# Redesigning a minibinder against a CENP-V/GFA domain

The starting design was a helical minibinder of 88 residues, modelled against a CENP-V/GFA domain-containing protein from Sphingomonadaceae.

Target sequence, possibly one domain of the protein: MTGGCRCGACRYSLDYPAIPVIYACHCRDCQTATGGGFVLQAMIPEACLSVTGERVDRSAPNSRGAVTTQVYCTQCLTRLYSTNTGRPGIVLVRAGTLDNSDTIVPAVHMWASRRQPWIGLSSDAEAYDGAIPVDRIMQVFAPNFA

Starting binder: DKKIRKSFKKVLELFLKKPLTRKEILKLLKKMKKELKNEDDDIDNVLKFLIKLAKKKSARIVIGHYMMFASFYFMDDKEIMKLLRKLQ

The two are predicted to dock like this:
Amino acid sequence: MTGGCRCGACRYSLDYPAIPVIYACHCRDCQTATGGGFVLQAMIPEACLSVTGERVDRSAPNSRGAVTTQVYCTQCLTRLYSTNTGRPGIVLVRAGTLDNSDTIVPAVHMWASRRQPWIGLSSDAEAYDGAIPVDRIMQVFAPNFA
Amino acid sequence: DKKIRKSFKKVLELFLKKPLTRKEILKLLKKMKKELKNEDDDIDNVLKFLIKLAKKKSARIVIGHYMMFASFYFMDDKEIMKLLRKLQ
């Protein structure tokens, strides 16, 4: 599975044996960060991501003291992925940058109470008013590994 | 849960101690699955997957997946998080 930035200078590949679990975050910070209604994130092991091209990063502590690092293409500033010291070994790939992004359906919706009112969810969508519960995270990932 | 946590921590400590081959990792995962039989269905599924992965993929990829699952399951465990940060 492959993807990249808008201008083509950065490319990446995912050595991941299944379709990544994709979630949508509807929180207002994600709306502001994207200028859109939500963000789609693919959660994968960092070891599975290989990136070429020049990147710039920006880091900031979050409210819990973990450091979040956002990684961008230097040329077009497309955000490709992020890391978080509170989740070692995990990267969040911005799923809209996948080459097959038109085939993506988020498995879980977070912060759905902040969802823009024009966004409808399918009747079988799993949605939470806030973050997904920790114990549910394992159950969401388990079917992808059967 | 305490048994599961101890088992995950022990394997993380082995990953830090020395580079392990894919075959050595496969052996550890099979032992871990046997020790944790009937403890938790989600953990059993994760171990089945990691065992399948260790038959096909490099040690680095298998360890990466192991770390992702440990990060999720034990995100509030300070000792496990410390080990994971050292591996990163």
């Amino acid at each position: 599975m492959t993807g990249g930035c808008r201008c083509g200078a950065c490319r990446y590949s995912l050595d991941y044996p299944a379709i990544p679990v994709i979630y949508a975050c509807h929180c207002r910070d994600c709306q502001t960060a994207t200028g859109g209604g939500f963000v789609l994130q693919a959660m994968i092991p960092e070891a599975c991501l290989s990136v070429t091209g020049e990147r710039v990063d920006r880091s900031a502590p979050n409210s819990r003291g973990a450091v979040t690092t956002q990684v961008y293409c230097t040329q077009c500033l497309t955000r490709l992925y992020s890391t978080n010291t509170g989740r070692p070994g995990i990267v969040l790939v911005r799923a809209g940058t996948l080459d097959n992004s038109d085939t993506i359906v988020p498995a879980v919706h977070m912060w759905a109470s902040r969802r823009q009112p024009w966004i409808g969810l399918s009747s079988d969508a799993e949605a939470y008013d806030g973050a997904i519960p920790v114990d549910r995270i394992m159950q969401v990932f388990a079917p992808n590994f059967a | 849960d305490k048994k599961i946590r101890k088992s995950f921590k022990k394997v993380l400590e082995l990953f830090l101690k020395k580079p392990l081959t894919r075959k050595e990792i496969l052996k550890l995962l099979k032992k871990m699955k046997k020790e944790l039989k009937n403890e938790d269905d989600d953990i059993d599924n994760v171990l089945k997957f990691l065992i399948k992965l260790a038959k096909k993929k490099s040690a680095r990829i298998v360890i990466g997946h192991y770390m992702m699952f440990a990060s999720f399951y034990f995100m509030d465990d300070k000792e496990i998080m410390k080990l994971l940060r050292k591996l990163q």

Binder helix 4 supplied most of the interface, laying M68, F69 and F72 across a hydrophobic target surface that included M43, I44, P45, I90, M138 and F141. Helix 3 reached the target's P17 and F145, while helix 5 rested against its P88. Binder K57 formed a salt bridge with target D15.

Each round made one or two swaps in the incumbent, the best binder so far, and was judged against it. All structures and changes in binding described here were computed, and none was measured.

Round 1. The swap D42N, in helix 3, was predicted to be advantageous. The aspartate had only grazed the target's Q139 and A142, whereas the asparagine settled against its M138. An amide keeps the size of the acid without its charge, which probably suited a position near a nonpolar side chain and the target's acidic D135. This variant became the incumbent.

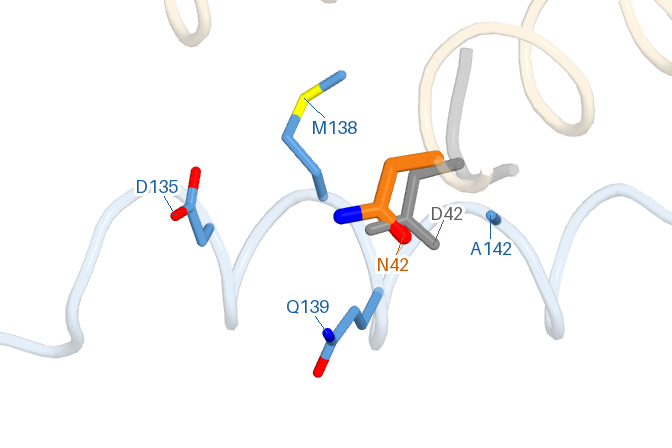
D42N is shown near target M138, Q139 and A142, with the old side chain gray, the new one orange and target residues blue. The close-ups each come from a single predicted structure, whose polar contacts are dashed; only those that persist from model to model count as bonds in the text.

Round 2. Together, R60D and G64W in helix 4 were predicted to be severely damaging, and the complex could not be modelled reliably. R60 had lain against target A47 and hydrogen-bonded to its backbone, which a short acid could hardly imitate. G64 sat close to target P45 and A47, possibly leaving no room for tryptophan. Both swaps were dropped.

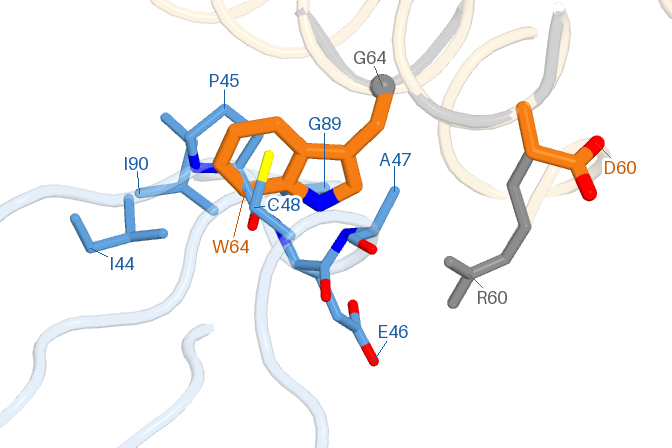
G64W and R60D are laid onto the earlier pose near target P45, E46 and A47.

Round 3. Combining S71T in helix 4 with M75I in the following loop was predicted to be highly damaging. S71 had hydrogen-bonded to the backbone of target P88 and touched I90; threonine met R87 instead. Position 75 traded a glancing contact with target V134 for one with R87. Binder L53 and R85 also lost contacts, suggesting that the binder had shifted. The incumbent stayed.

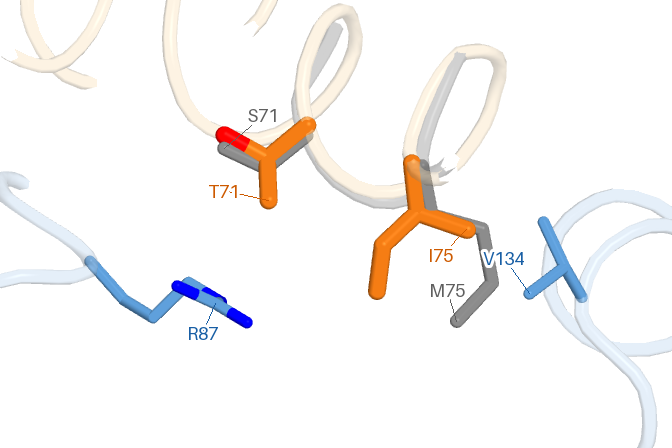
S71T and M75I are shown near target R87 and V134, with the old binder laid onto the new pose.

Round 4. In helix 5, L84A with R85Y was predicted to be very damaging, leaving the binder's placement uncertain. Both original residues had rested on target P88, and R85 had hydrogen-bonded to the backbone of target T85. Alanine may have uncovered the proline, or the rigid tyrosine may have fitted poorly. Neither was kept.

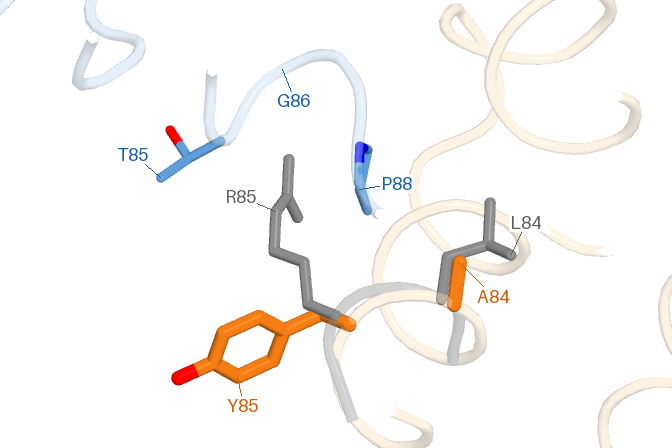
R85Y and L84A are laid onto the earlier pose beside target T85, G86 and P88.

Round 5. L53F in helix 3 and M81R in helix 5 were jointly predicted to be strongly damaging. Phenylalanine preserved the leucine's contact with target P17, but position 81 moved from target P88 to G86. Losing nonpolar cover on the proline while adding a positive charge near target R87 was a plausible cause. The pair was rejected.

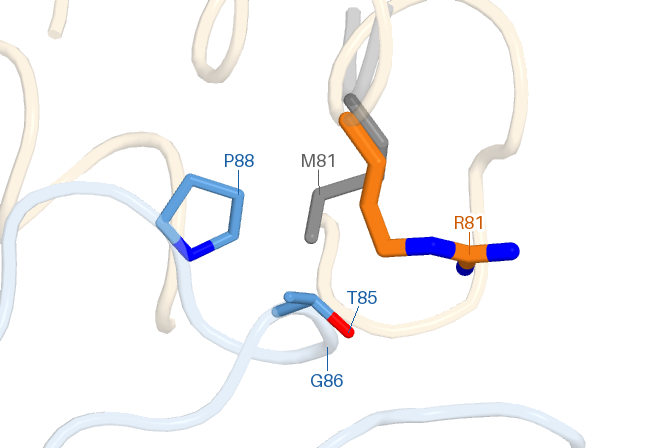
M81R is shown beside target T85, G86 and P88.

Round 6. The swaps F49Y in helix 3 and Y73I in helix 4 were predicted to be advantageous. Position 49 gave up target P17, retained F145 and gained A142 and P143, while isoleucine maintained the contact with target M138. A ring with a polar tip may suit that target loop, although the benefit could not be assigned to either swap. Both entered the incumbent.

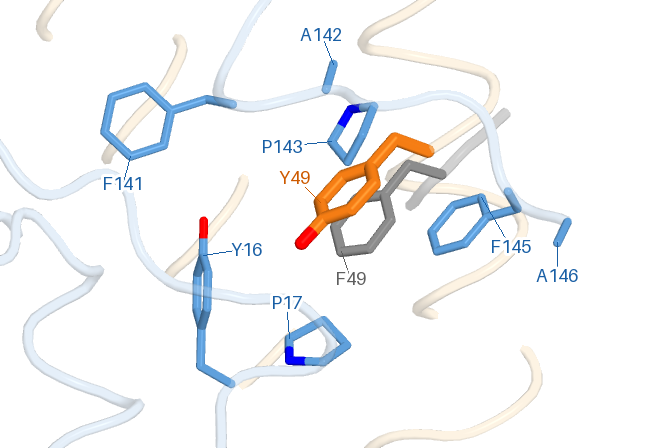
F49Y is shown among target P17, A142, P143 and F145.

Round 7. L53D in helix 3, paired with F72L in helix 4, was predicted to be severely damaging. Aspartate scarcely reached target P17, where leucine had fitted closely. L72 kept target M43, I90 and I137 but lost F141, and small gains elsewhere did not compensate. An acid facing a proline ring, near target D15, seemed the likelier liability. Both were discarded.

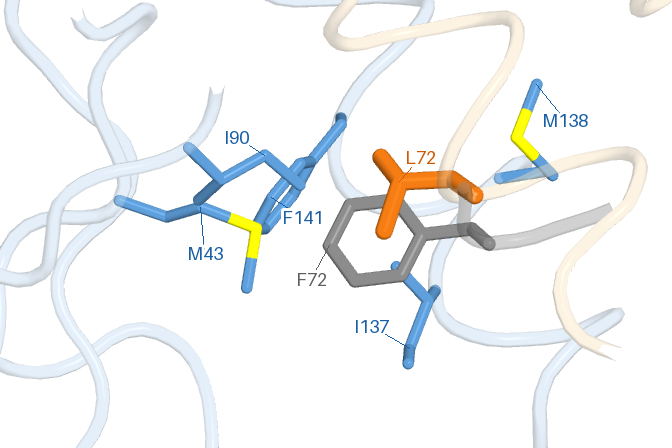
F72L is shown against target M43, I90, I137 and F141.

Round 8. K56E in helix 3 with R60K in helix 4 was predicted to be tolerated, with essentially no change in binding. Position 56 had no lasting hold on the target in either form. Lysine at 60 still lay against target A47 but lost the backbone hydrogen bond, which therefore appeared dispensable. The incumbent was retained.

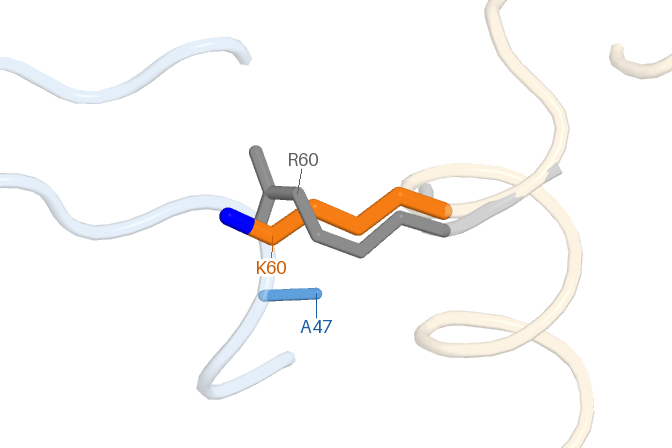
R60K is shown next to target A47.

Round 9. The pairing of Y49V in helix 3 and I61Y in helix 4 was predicted to be highly damaging. Valine kept target F145 but let go of A142 and P143. Y61 left target A47, kept C48 and gained a hydrogen bond to the D15 backbone. Binder H65, M68 and F69 each lost a contact, so the new bond may have come at the expense of helix 4's fit. Neither swap survived.

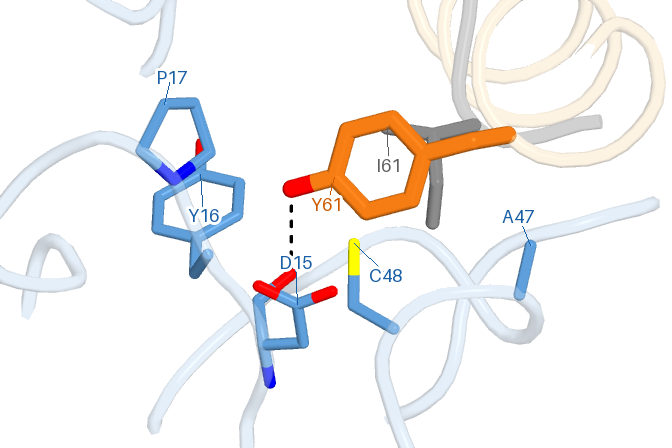
I61Y is shown near target D15, A47 and C48.

Round 10. M81A and L84R, both in helix 5, were predicted to be very damaging and gave no dependable model of the complex. Both original side chains had covered target P88. Shortening one and charging the other probably dismantled that hydrophobic contact. The incumbent stood.

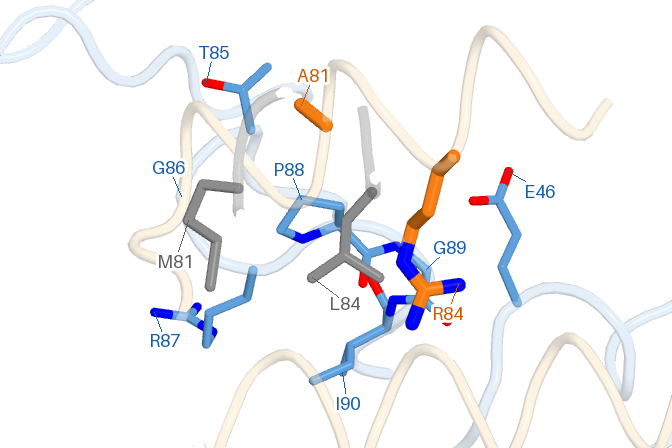
L84R and M81A are laid onto the earlier pose around target G86, R87 and P88.

Round 11. V46I in helix 3 with R85Q in helix 5 was predicted to be tolerated, leaving binding about level. Isoleucine met target M138 as valine had. Glutamine reproduced both the hydrogen bond to target T85 and the contact with P88, suggesting that a positive charge was unnecessary. Binder Y49 and Q88 each lost an interaction, and the pair was not adopted.

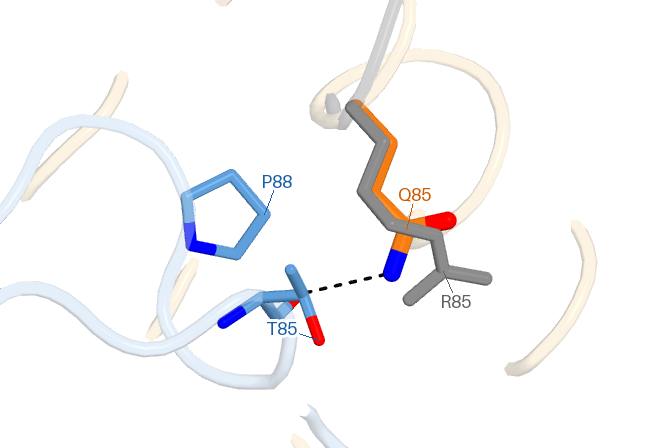
R85Q is shown beside target T85 and P88.

Round 12. K52H in helix 3 and M81V in helix 5 were together predicted to be advantageous. Histidine, like lysine, lay against target F145. Valine held target P88 and added G86, perhaps because a compact nonpolar group fitted this loop. In helix 3, N42 gained a hydrogen bond to target Q139, while N45 bonded to the target's A142 backbone and touched N144. Both swaps were carried forward, their shares unresolved.

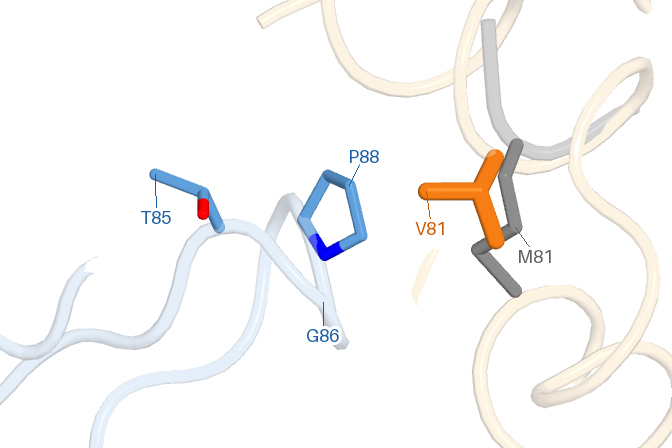
M81V is shown beside target T85, G86 and P88.

Round 13. On its own, M68I in helix 4 was predicted to be strongly damaging. Isoleucine touched the same target residues as methionine, P45, I90 and F141, and only the contact of binder S71 with target I90 disappeared. The contacts hardly explained so large an effect; a flexible, unbranched chain may simply fit better here. Methionine stayed.

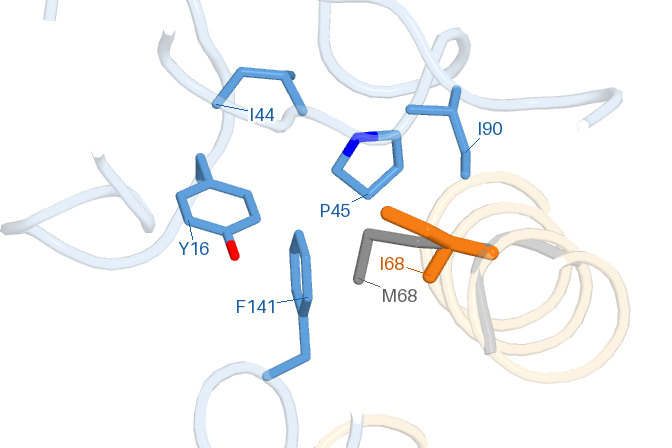
M68I is shown among target P45, I90 and F141.

Round 14. G64M in helix 4, with Q88Y at the binder's C terminus, was predicted to be severely damaging, and no trustworthy arrangement emerged. Q88 had hydrogen-bonded to target E46 and rested on target P88, a role tyrosine might not fill. As in round 2, a side chain at 64 may have crowded target P45 and A47. Both were dropped.

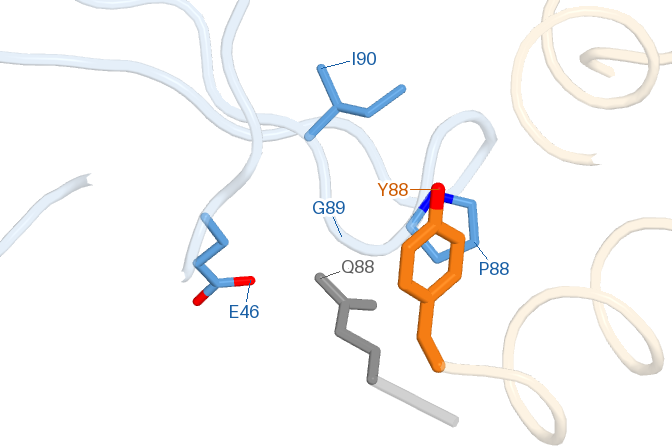
Q88Y is shown near target E46, P88 and G89.

Round 15. V46I in helix 3, now with H65D in helix 4, was predicted to be highly damaging. I46 again met target M138. Aspartate kept target P45 but lost the histidine's contact with Y16, and the recent gains at binder N42 and N45 vanished. Because V46I had been tolerated in round 11, suspicion fell on replacing a ring with an acid. The incumbent remained.

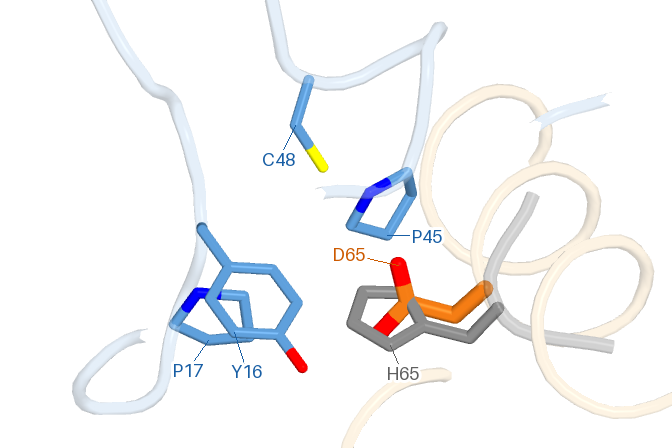
H65D is shown near target Y16, P17 and P45.

Round 16. L53I in helix 3 plus M68W in helix 4 was predicted to be very damaging, with the binding geometry left in doubt. L53 had touched target P17, and M68 had nestled among target P45, I90 and F141. Tryptophan was probably too bulky, though branching at 53 may also have mattered. The variant was set aside.

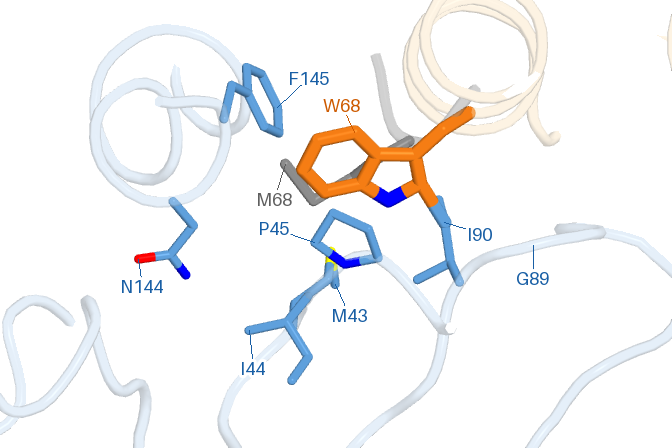
M68W is shown among target M43, P45, I90 and F145.

Round 17. Within helix 4, I61L and M68F were predicted to be strongly damaging. Leucine lost target C48 and only brushed A47. Phenylalanine kept target I90 but exchanged P45 and F141 for M43 and F145. The salt bridge from binder K57 broke and N45 and R60 lost contacts, suggesting that the new shapes had displaced the binder. Neither was retained.

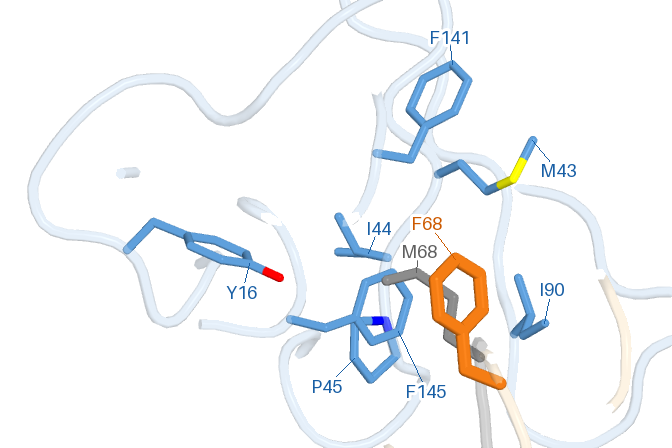
M68F is shown among target M43, P45, I90 and F145.

Round 18. F69Y with S71E, also in helix 4, was predicted to be severely damaging, and the binder could not be placed with confidence. F69 had lain against target F141 and A142, where an added hydroxyl might be buried without a partner. Glutamate was probably too long to copy the serine's hydrogen bond to target P88. The incumbent stayed.

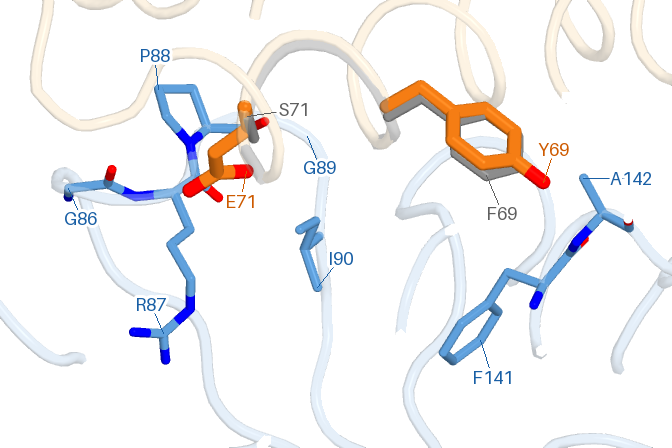
S71E and F69Y are laid onto the earlier pose near target P88, I90, F141 and A142.

Round 19. L50I in helix 3 and F72V in helix 4 were predicted to be advantageous. Neither residue at 50 engaged the target consistently. Valine kept target M43 and I137 but released I90, while binder M68 shifted from target F141 to M43. The smaller residue may have let helix 4 settle, though the contacts did not clearly explain the gain and L50I may have contributed. Both were kept.

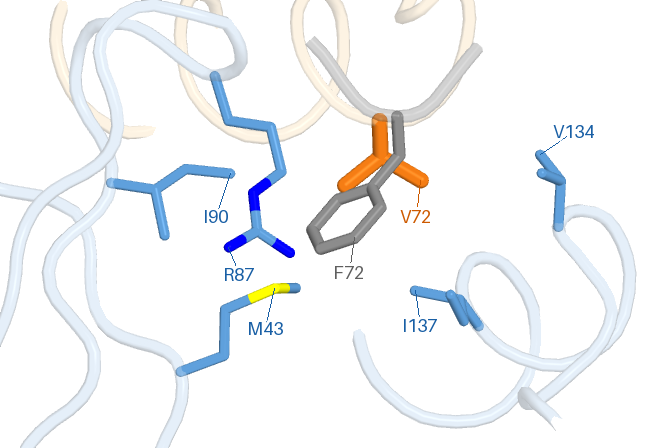
F72V is shown near target M43, I90 and I137.

This last incumbent was the best design overall, carrying D42N, F49Y, L50I, K52H, F72V, Y73I and M81V. Its modelled interface was a confident one, and it was predicted to bind far better than the start.

Final binder: DKKIRKSFKKVLELFLKKPLTRKEILKLLKKMKKELKNEDDNIDNVLKYIIHLAKKKSARIVIGHYMMFASVIFMDDKEIVKLLRKLQ

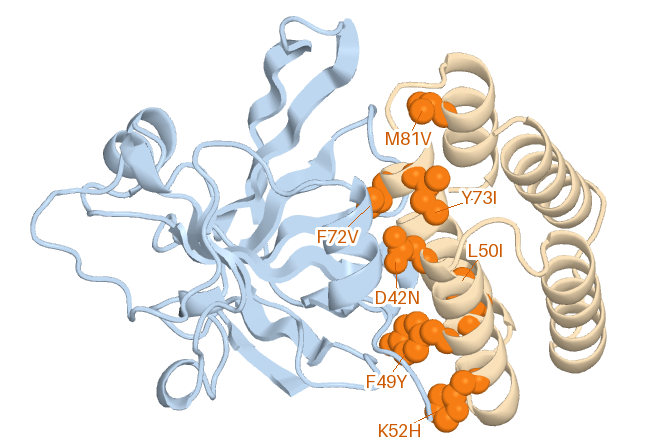
The final complex is shown with the target pale blue, the binder pale orange and the side chains that differ from the start as orange spheres.

For this target, the predictions favored a closely fitted, mostly nonpolar helix 4. Its center was methionine at binder position 68, against target M43, I44, P45 and I90; every variant with a branched or aromatic replacement fared much worse. Around it, the best design kept isoleucine at 61, glycine at 64, histidine at 65, phenylalanine at 69 and serine at 71, which bonded to the target's P88 backbone. Valine and isoleucine sufficed at 72 and 73.

On one flank, the predictions favored nonpolar cover for target P88 from binder V81 and L84, with hydrogen-bonding side chains at 85 and 88. On the other, they favored neutral amides at 42 and 45, rings at 49 and 52 against target F145, and leucine at 53 against target P17. Binder K57 kept its salt bridge to target D15, and either long basic residue served at 60.

The predictions argued against bulk at binder position 64, acids at 53, 60, 65 or 71, and arginine or alanine at 81 and 84. These warnings came from paired swaps, so they are less certain than the preference for methionine at 68 and asparagine at 42, each of which was tested alone.